A nanobody against a bacterial metallophosphoesterase

A proline sat in the middle of this site, at the end of a loop leading into a strand, with acidic residues to either side and a patch of leucine and valine nearby. The target was a metallophosphoesterase from Phyllobacteriaceae, possibly one domain of a larger protein, and the binder was a 115-residue nanobody. Every structure and binding change described here was computed, not measured. Residues are numbered sequentially along each chain, without an antibody numbering scheme.

Target sequence: MKLILVSDPHLVKPGEELFGSDPLANFEACIASINREHADADLVVFAGDITNDGEASAYAAAADRLEELVPPYRLIPGNHDERSGFARAFPTSINEDGFAHASLEVDGTRLILLDTLWPGNVAGKLCEKRLAWLDGELAAASDALLVMHHPPFEIGIPSMDDCRLREPVSIYV

Starting nanobody sequence: QVQLVESGGALVQPGGSLRLSCAASGFTSPIKHMRWYRQAPGKEREWVAGMPRGGSDTSYEDSVKGRFTISRDDARNTVYLQMNSLKPEDTAVYYCNVFGETLYWGQGTQVTVSS

In silico complex, binder last:
């Protein structure tokens, strides 16, 4: 299994900059680099903060540029994303409950993508519905790789620890 | 029931050509990320060719560039591999796959390049 993780594109309105950088140009360069160096990837996962402020034009630009990505892809939202705009741009990443979580099998490995978005909050959350779903997927798998935007525990970096899940979970493998 | 069915594998002489097909059925939406892999005897399965959803820039493993061409027919949910200037080292079972709700594989089609 060859998995590519891309974090924090933070796209803004096309033609604008963010802190002196051009996120759309960086996103295009990232796509070109993946196509050049990792065209054989089994999946590319965009692991949150696709847009900086949930801008509709930024979602549209992301969806358009992803038409040029050679490997298949999936996306999950981060604390900067807006749920309805995300869902309109990336409907194949949304389940029937409206969450961007998925359970995928890739070469015998269970890959679990977690939607930890808590609207209006920097921190993440797994509500009861998402926790029940996750518990069921973990009970059915012998091995699982979890991908999430918000860390489930403190990692010793204050800015990242402030973004952690506020209701910690126990995960047994 | 999601199915991928490869066809077109045959025995050919070095320098010959083949066209492989992979037909997808049972999907709820158009399939645009079908890819080609191959597995030679005693080797691991390796990626051969891919195409982005937009269909514009195809990508190939280095040893097949210039000889192999991937294409698709969206109306039939079918992907093709045109293989030209075939070499003995191209002998393998050729598979297509697609990433839908999970990673789906076809059963494979045998290509043998031998004099």
């Amino acid at each position: 299994m060859k998995l590519i993780l891309v974090s924090d594109p933070h796209l803004v309105k096309p033609g604008e900059e963010l802190f002196g950088s051009d996120p759309l140009a960086n996103f295009e360069a990232c796509i070109a680099s993946i196509n050049r160096e990792h065209a054989d990837a089994d999946l590319v996962v965009f692991a949150g903060d696709i847009t900086n402020d949930g801008e509709a034009s930024a979602y549209a630009a992301a969806a358009d540029r992803l038409e040029e990505l050679v490997p298949p892809y999936r996306l999950i939202p981060g604390n900067h994303d807006e749920r309805s705009g995300f869902a309109r741009a990336f409907p194949t990443s949304i389940n029937e409950d409206g969450f961007a979580h998925a359970s995928l099998e890739v070469d015998g490995t269970r890959l679990i993508l977690l939607d930890t978005l808590w609207p209006g909050n920097v921190a993440g959350k797994l509500c009861e519905k998402r926790l029940a779903w996750l518990d069921g997927e973990l009970a059915a798998a012998s091995d699982a790789l979890l991908v999430m935007h918000h860390p489930p525990f403190e990692i010793g970096i204050p800015s990242m620890d402030d973004c952690r899940l506020r209701e910690p979970v126990s995960i047994y493998v | 029931q999601v199915q991928l069915v490869e066809s077109g594998g045959a025995l050919v002489q070095p320098g010959g050509s083949l066209r492989l097909s992979c037909a997808a059925s049972g999907f709820t939406s158009p399939i645009k990320h079908m890819r080609w892999y191959r597995q030679a005897p005693g080797k691991e399965r390796e990626w051969v060719a891919g195409m982005p959803r937009g269909g514009s820039d195809t990508s190939y493993e280095d040893s097949v560039k210039g000889r192999f061409t991937i294409s698709r027919d969206d109306a039939r949910n079918t992907v093709y591999l045109q293989m030209n200037s075939l070499k003995p080292e191209d002998t393998a079972v050729y598979y297509c796959n697609v990433f839908g709700e999970t990673l789906y594989w076809g059963q494979g089609t045998q290509v043998t390049v031998s004099s």

In the starting model, the nanobody's His33 and Arg35 (CDR1) and Phe99 (CDR3) surrounded that proline, the target's Pro72. CDR2 lay against the target's helical Glu67 and Glu68, while framework residues Tyr37 and Trp47 met the target loop from Ala39 to Asp42. Each mutant was built on the parent sequence, meaning the best design up to that point, and compared with it.

When F99Y was modeled, the complex was strongly destabilized. The binder's Phe99 had rested on the target's Leu43, Pro72, Leu104 and Val106, whereas the tyrosine mutant could not be placed reliably. The added hydroxyl may have been hard to accommodate against so nonpolar a surface.

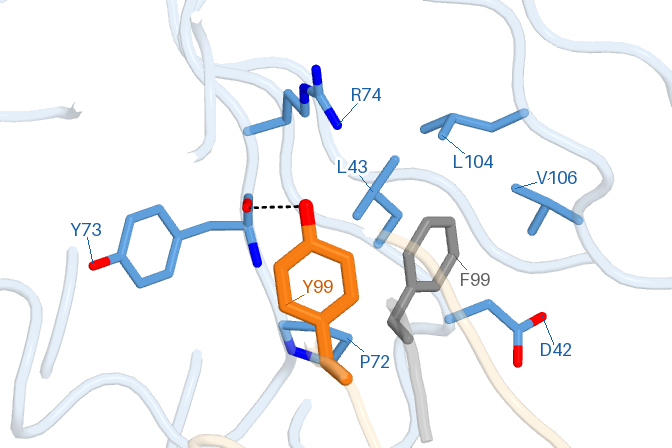
F99Y near the target's Leu43, Pro72, Leu104 and Val106, with the old side chain gray, the new one orange and target residues blue. The close-ups each come from a single predicted structure, whose polar contacts are dashed; the text goes by what most predictions agree on, which may be fewer bonds.

For predicted binding, H33N was about neutral, and the parent sequence stayed. Asparagine in this CDR1 position kept the contact with the target's Pro72 but not with Tyr73, and the binder's Phe99 lost touch with the target's Val106. Apparently the imidazole ring was dispensable.

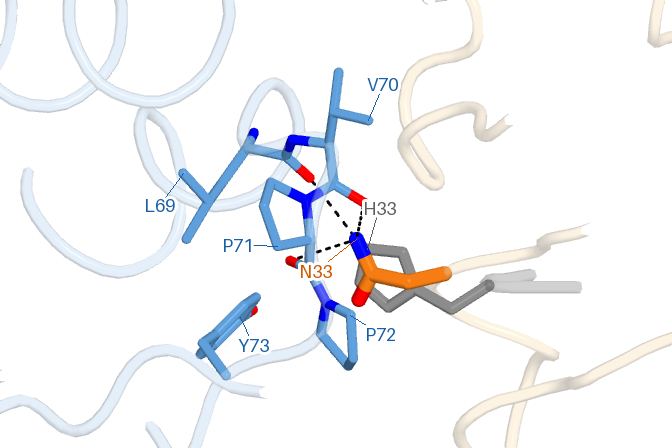
H33N beside the target's Pro71, Pro72 and Tyr73.

What G54H+F99M+E101W did to modeled binding was weaken it greatly. In CDR2, His54 still hydrogen-bonded to the target's Glu67, though no longer backbone to backbone. In CDR3, Trp101 reached the target's Arg74, Ile94 and Asn95, while Met99 lay on Pro72 and Arg74, away from the leucines and valine. Giving up that hydrophobic patch was a plausible cost, but the three substitutions could not be separated.

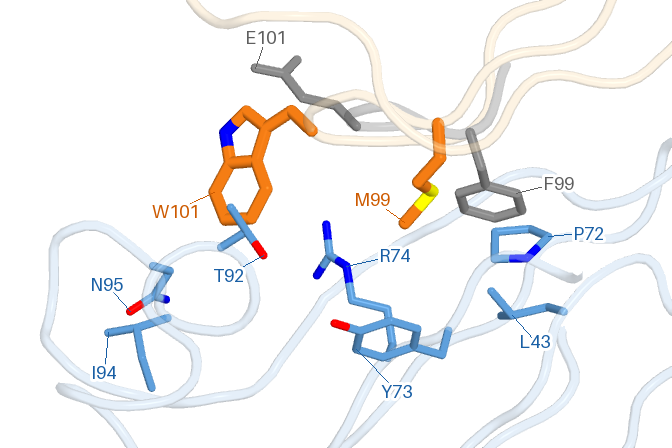
F99M and E101W with the target's Leu43, Pro72, Arg74, Ile94 and Asn95.

L103D left the nanobody a much weaker predicted binder. Its CDR3 leucine had only grazed the target's Glu105, Val106 and Asp107. Aspartate gained hydrogen bonds to the backbone of Glu105 and Asp107, but it brought a negative charge near two acidic residues and a nonpolar patch, which probably outweighed them.

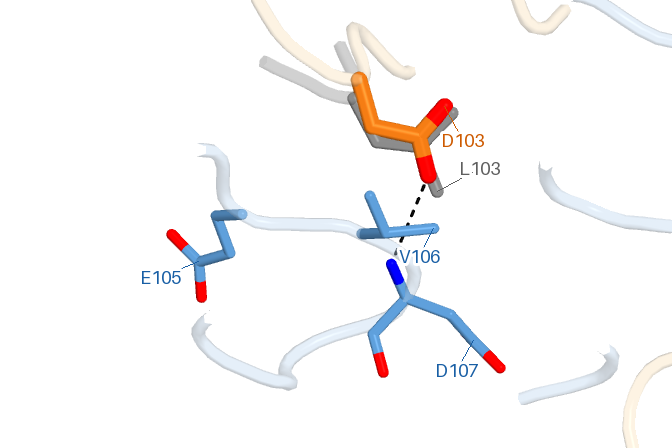
L103D alongside the target's Glu105, Val106 and Asp107.

With S59G, computed affinity fell far below that of the parent sequence. The binder's Ser59, in CDR2, had leaned on the target's Val70, which glycine hardly reached. The binder's Arg53 also lost its salt bridge and other contacts with the target's Glu67, suggesting that a more flexible backbone unsettled the whole loop.

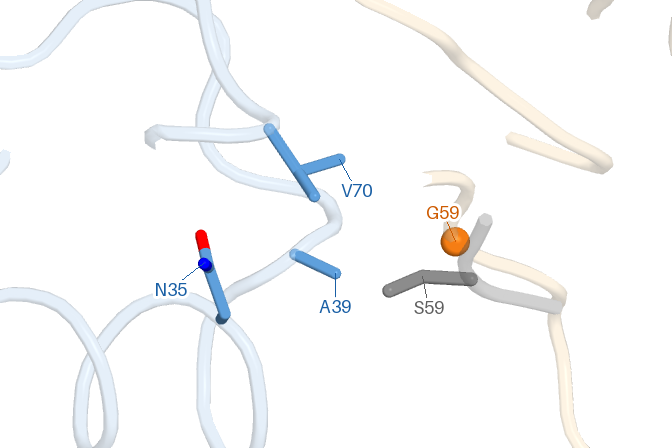
S59G near the target's Asn35, Ala39 and Val70.

Against the parent sequence, P52N+R53I+T102D was predicted to be much weaker. In CDR2, Asn52 added a hydrogen bond to the backbone of the target's Glu67, but Ile53 could not keep arginine's salt bridge to that glutamate. In CDR3, Asp102 touched the target's Leu104 in place of threonine's bond to the Glu105 backbone. Removing a positive charge and adding a negative one probably suited this acidic surface poorly.

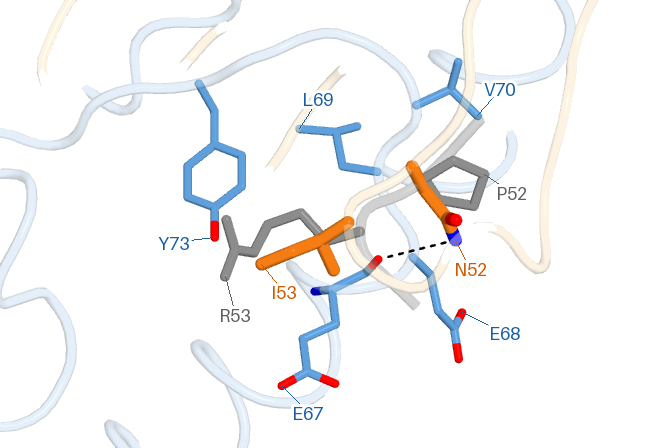
P52N and R53I with the target's Glu67, Glu68, Val70 and Tyr73.

When M51F+R53Y+G100T was modeled, the complex was far less stable. Position 51 in CDR2 only brushed the target's Val70 with either side chain. Tyr53 lay against the target's Glu67, Pro72 and Tyr73 but gave up the salt bridge, and Thr100 in CDR3 lost glycine's backbone hydrogen bond to the target's Arg74. Either loss could have contributed.

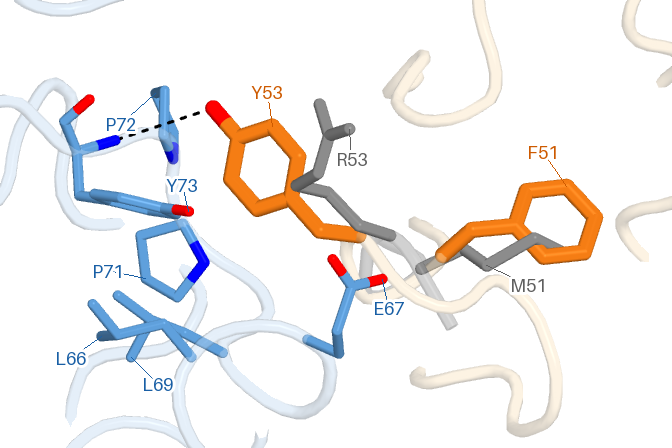
R53Y and M51F near the target's Glu67, Leu69, Pro72 and Tyr73.

For predicted binding, R35I was severely detrimental. The binder's Arg35 had hydrogen-bonded to the backbone of the target's Ala41 while lying against Pro72, and with isoleucine no dependable binding geometry emerged. A short, branched hydrocarbon cannot donate that bond, so the mutant probably lacked an anchor.

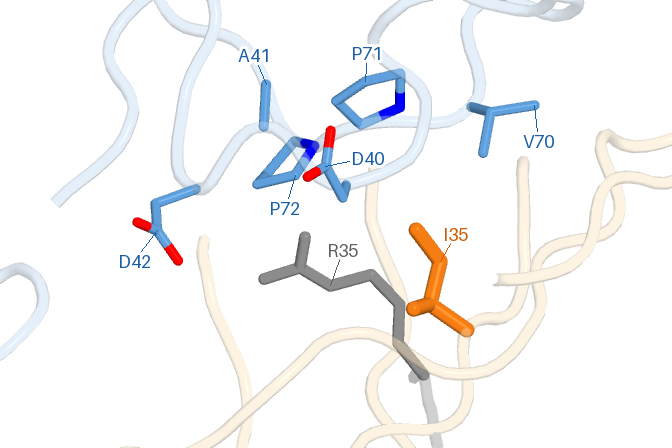
R35I near the target's Ala41, Asp42 and Pro72.

What G100R did to computed binding was weaken it. The backbone hydrogen bond from this CDR3 position to the target's Arg74 survived, so the contacts offered no explanation. Repulsion between the two arginines, or the loss of glycine's conformational freedom, might have been responsible.

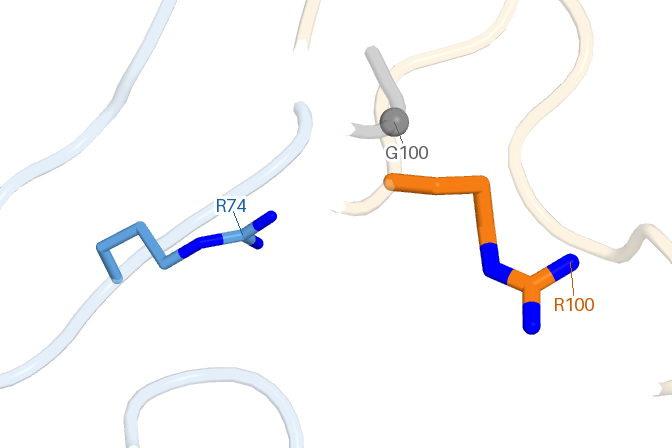
G100R beside the target's Arg74.

R35G+G54E+S56Y left the nanobody a far weaker binder in the model. The substitutions removed the Arg35 side chain and altered two CDR2 residues that had hydrogen-bonded to the target's Glu67 and Glu68. The mutant's position on the target was uncertain, so its contacts could not be read, though losing Arg35 and putting a glutamate near two others were both suspects.

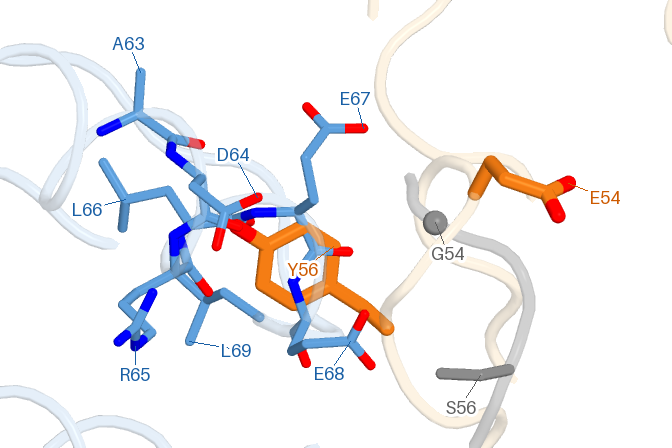
S56Y and G54E laid onto the parent's pose, near the target's Asp64, Glu67 and Glu68.

With H33V+R35I+G100W, expected affinity dropped steeply. The original residues had engaged the target's Ala41 and Pro72 through Arg74, and again no trustworthy arrangement was found. R35I alone had already done as much, so this said little about the valine or tryptophan.

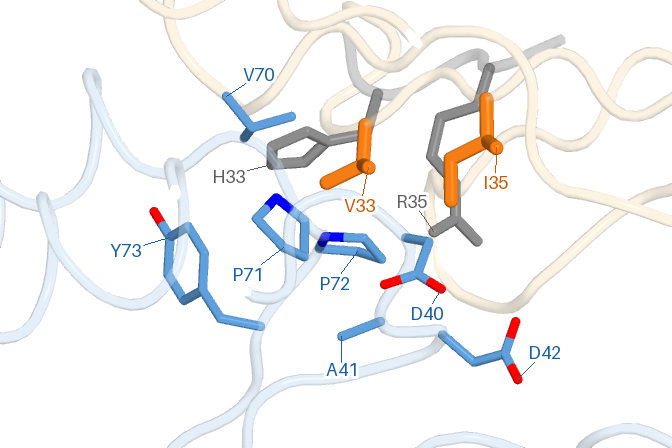
H33V and R35I overlaid on the parent's pose, with the target's Ala41, Pro72 and Tyr73.

Against the parent sequence, P52N alone was predicted to be much weaker. Asparagine sat on the target's Glu68 and Val70 as proline had, but its CDR2 neighbors suffered: Arg53 lost its backbone bond to the target's Glu67 and its contact with Tyr73, and Ser56 lost its bond to Glu68. In this sequence, proline's rigidity may have held the loop in register.

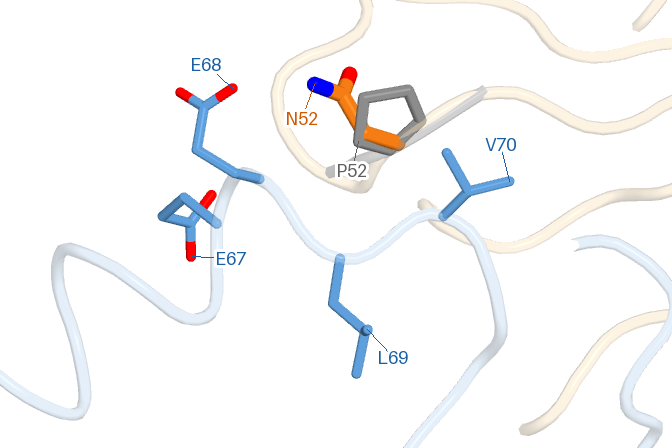
P52N next to the target's Glu67, Glu68 and Val70.

When K32Q+P52N+D57K was modeled, the complex was stabilized, and this mutant became the parent sequence. The binder's Asp57 had sat close to the like charge of the target's Glu68, and Lys57 formed a salt bridge with it instead. Asn52 bonded to the backbone of the target's Glu67, while the binder's Arg53 and Gly54 lost their backbone bonds to that residue. Gln32 in CDR1 just reached the target's Thr92, where lysine had made no lasting contact. Since P52N had been harmful alone, its companions apparently compensated or changed its effect. The charge reversal was the likeliest cause, but it was never tested separately.

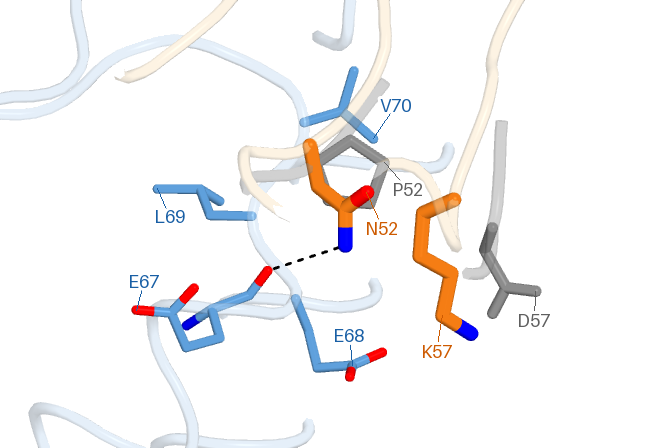
P52N and D57K with the target's Glu67, Glu68 and Val70.

For predicted binding, R35Q was detrimental. In the new parent, the binder's Arg35 bonded to the backbone of the target's Ala41 and lay against Asp42 and Pro72, whereas glutamine only skimmed Ala39, Ala41 and Pro72. Polarity alone seemed insufficient without arginine's reach and perhaps its charge.

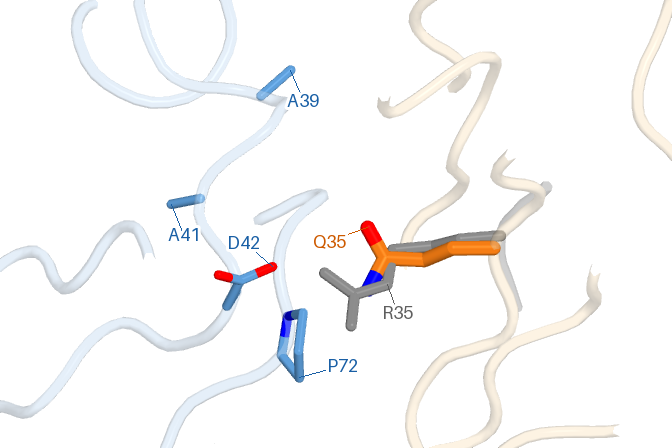
R35Q near the target's Ala39, Ala41, Asp42 and Pro72.

What L103F did to modeled binding was strengthen it, and the substitution was carried forward. The binder's leucine had by now settled on the target's Val106, and phenylalanine extended that contact to Leu43 and Pro72. The binder's Phe99 also regained the target's Leu104. Together with the aspartate result, this suggested that position 103 benefited from covering nonpolar surface.

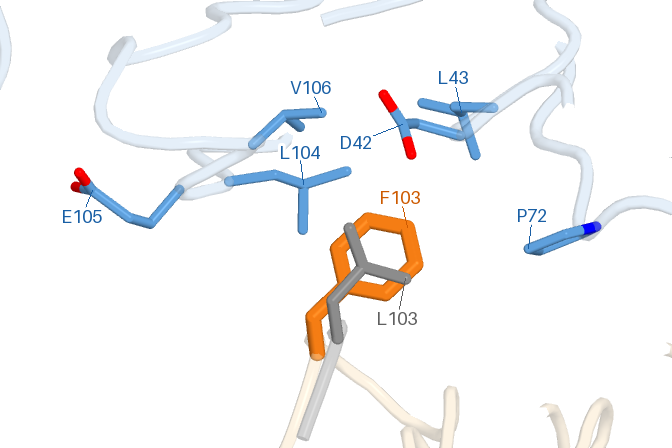
L103F with the target's Leu43, Pro72, Leu104 and Val106.

H33S left the nanobody about as good a predicted binder, and it was not adopted. Histidine had bonded to the backbone of the target's Leu69 and Pro71 and touched Pro71, Pro72 and Tyr73. Serine bonded to the Val70 backbone and kept Pro72, while the binder's Gln32 picked up the target's Tyr73, perhaps making up the difference.

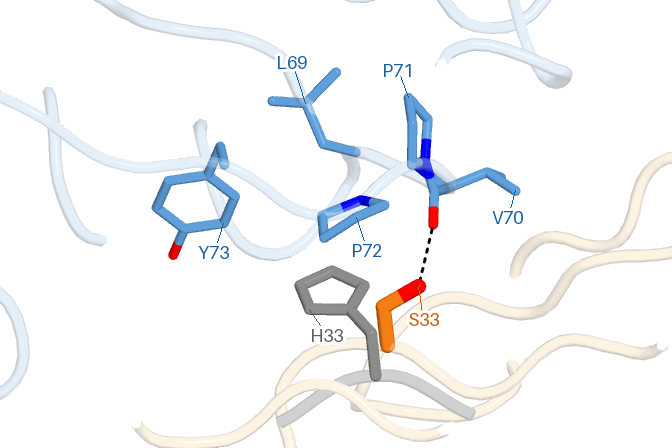
H33S along the target's Leu69, Val70, Pro71, Pro72 and Tyr73.

The best design overall was K32Q+P52N+D57K+L103F, predicted to bind far better than the start and modeled with a confident interface.

Final nanobody sequence: QVQLVESGGALVQPGGSLRLSCAASGFTSPIQHMRWYRQAPGKEREWVAGMNRGGSKTSYEDSVKGRFTISRDDARNTVYLQMNSLKPEDTAVYYCNVFGETFYWGQGTQVTVSS

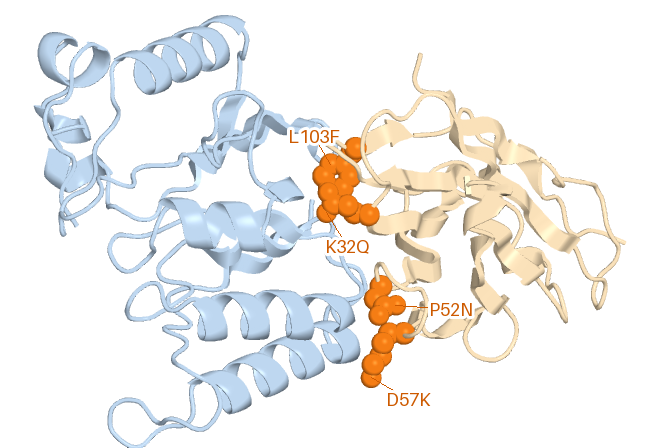
The final complex, with the target pale blue, the binder pale orange and side chains that differ from the start as orange spheres.

The predictions favored a binder that covered the target's Leu43, Pro72, Leu104 and Val106 with phenylalanines at 99 and 103, and reached the backbone of the target's Ala41 and Asp42 with arginine at 35. They also favored positive charge in CDR2, with Arg53 paired to the target's Glu67 and Lys57 to Glu68, although neither position was varied alone. Gly100 and Ser59 were best left in place, and position 33 accepted smaller polar side chains. The framework contacts of Tyr37 and Trp47 persisted but went untested. The things to avoid, according to the models, were a hydroxyl on the ring at 99, an acid at 103, a shorter uncharged residue at 35, and asparagine at 52 without its accompanying substitutions.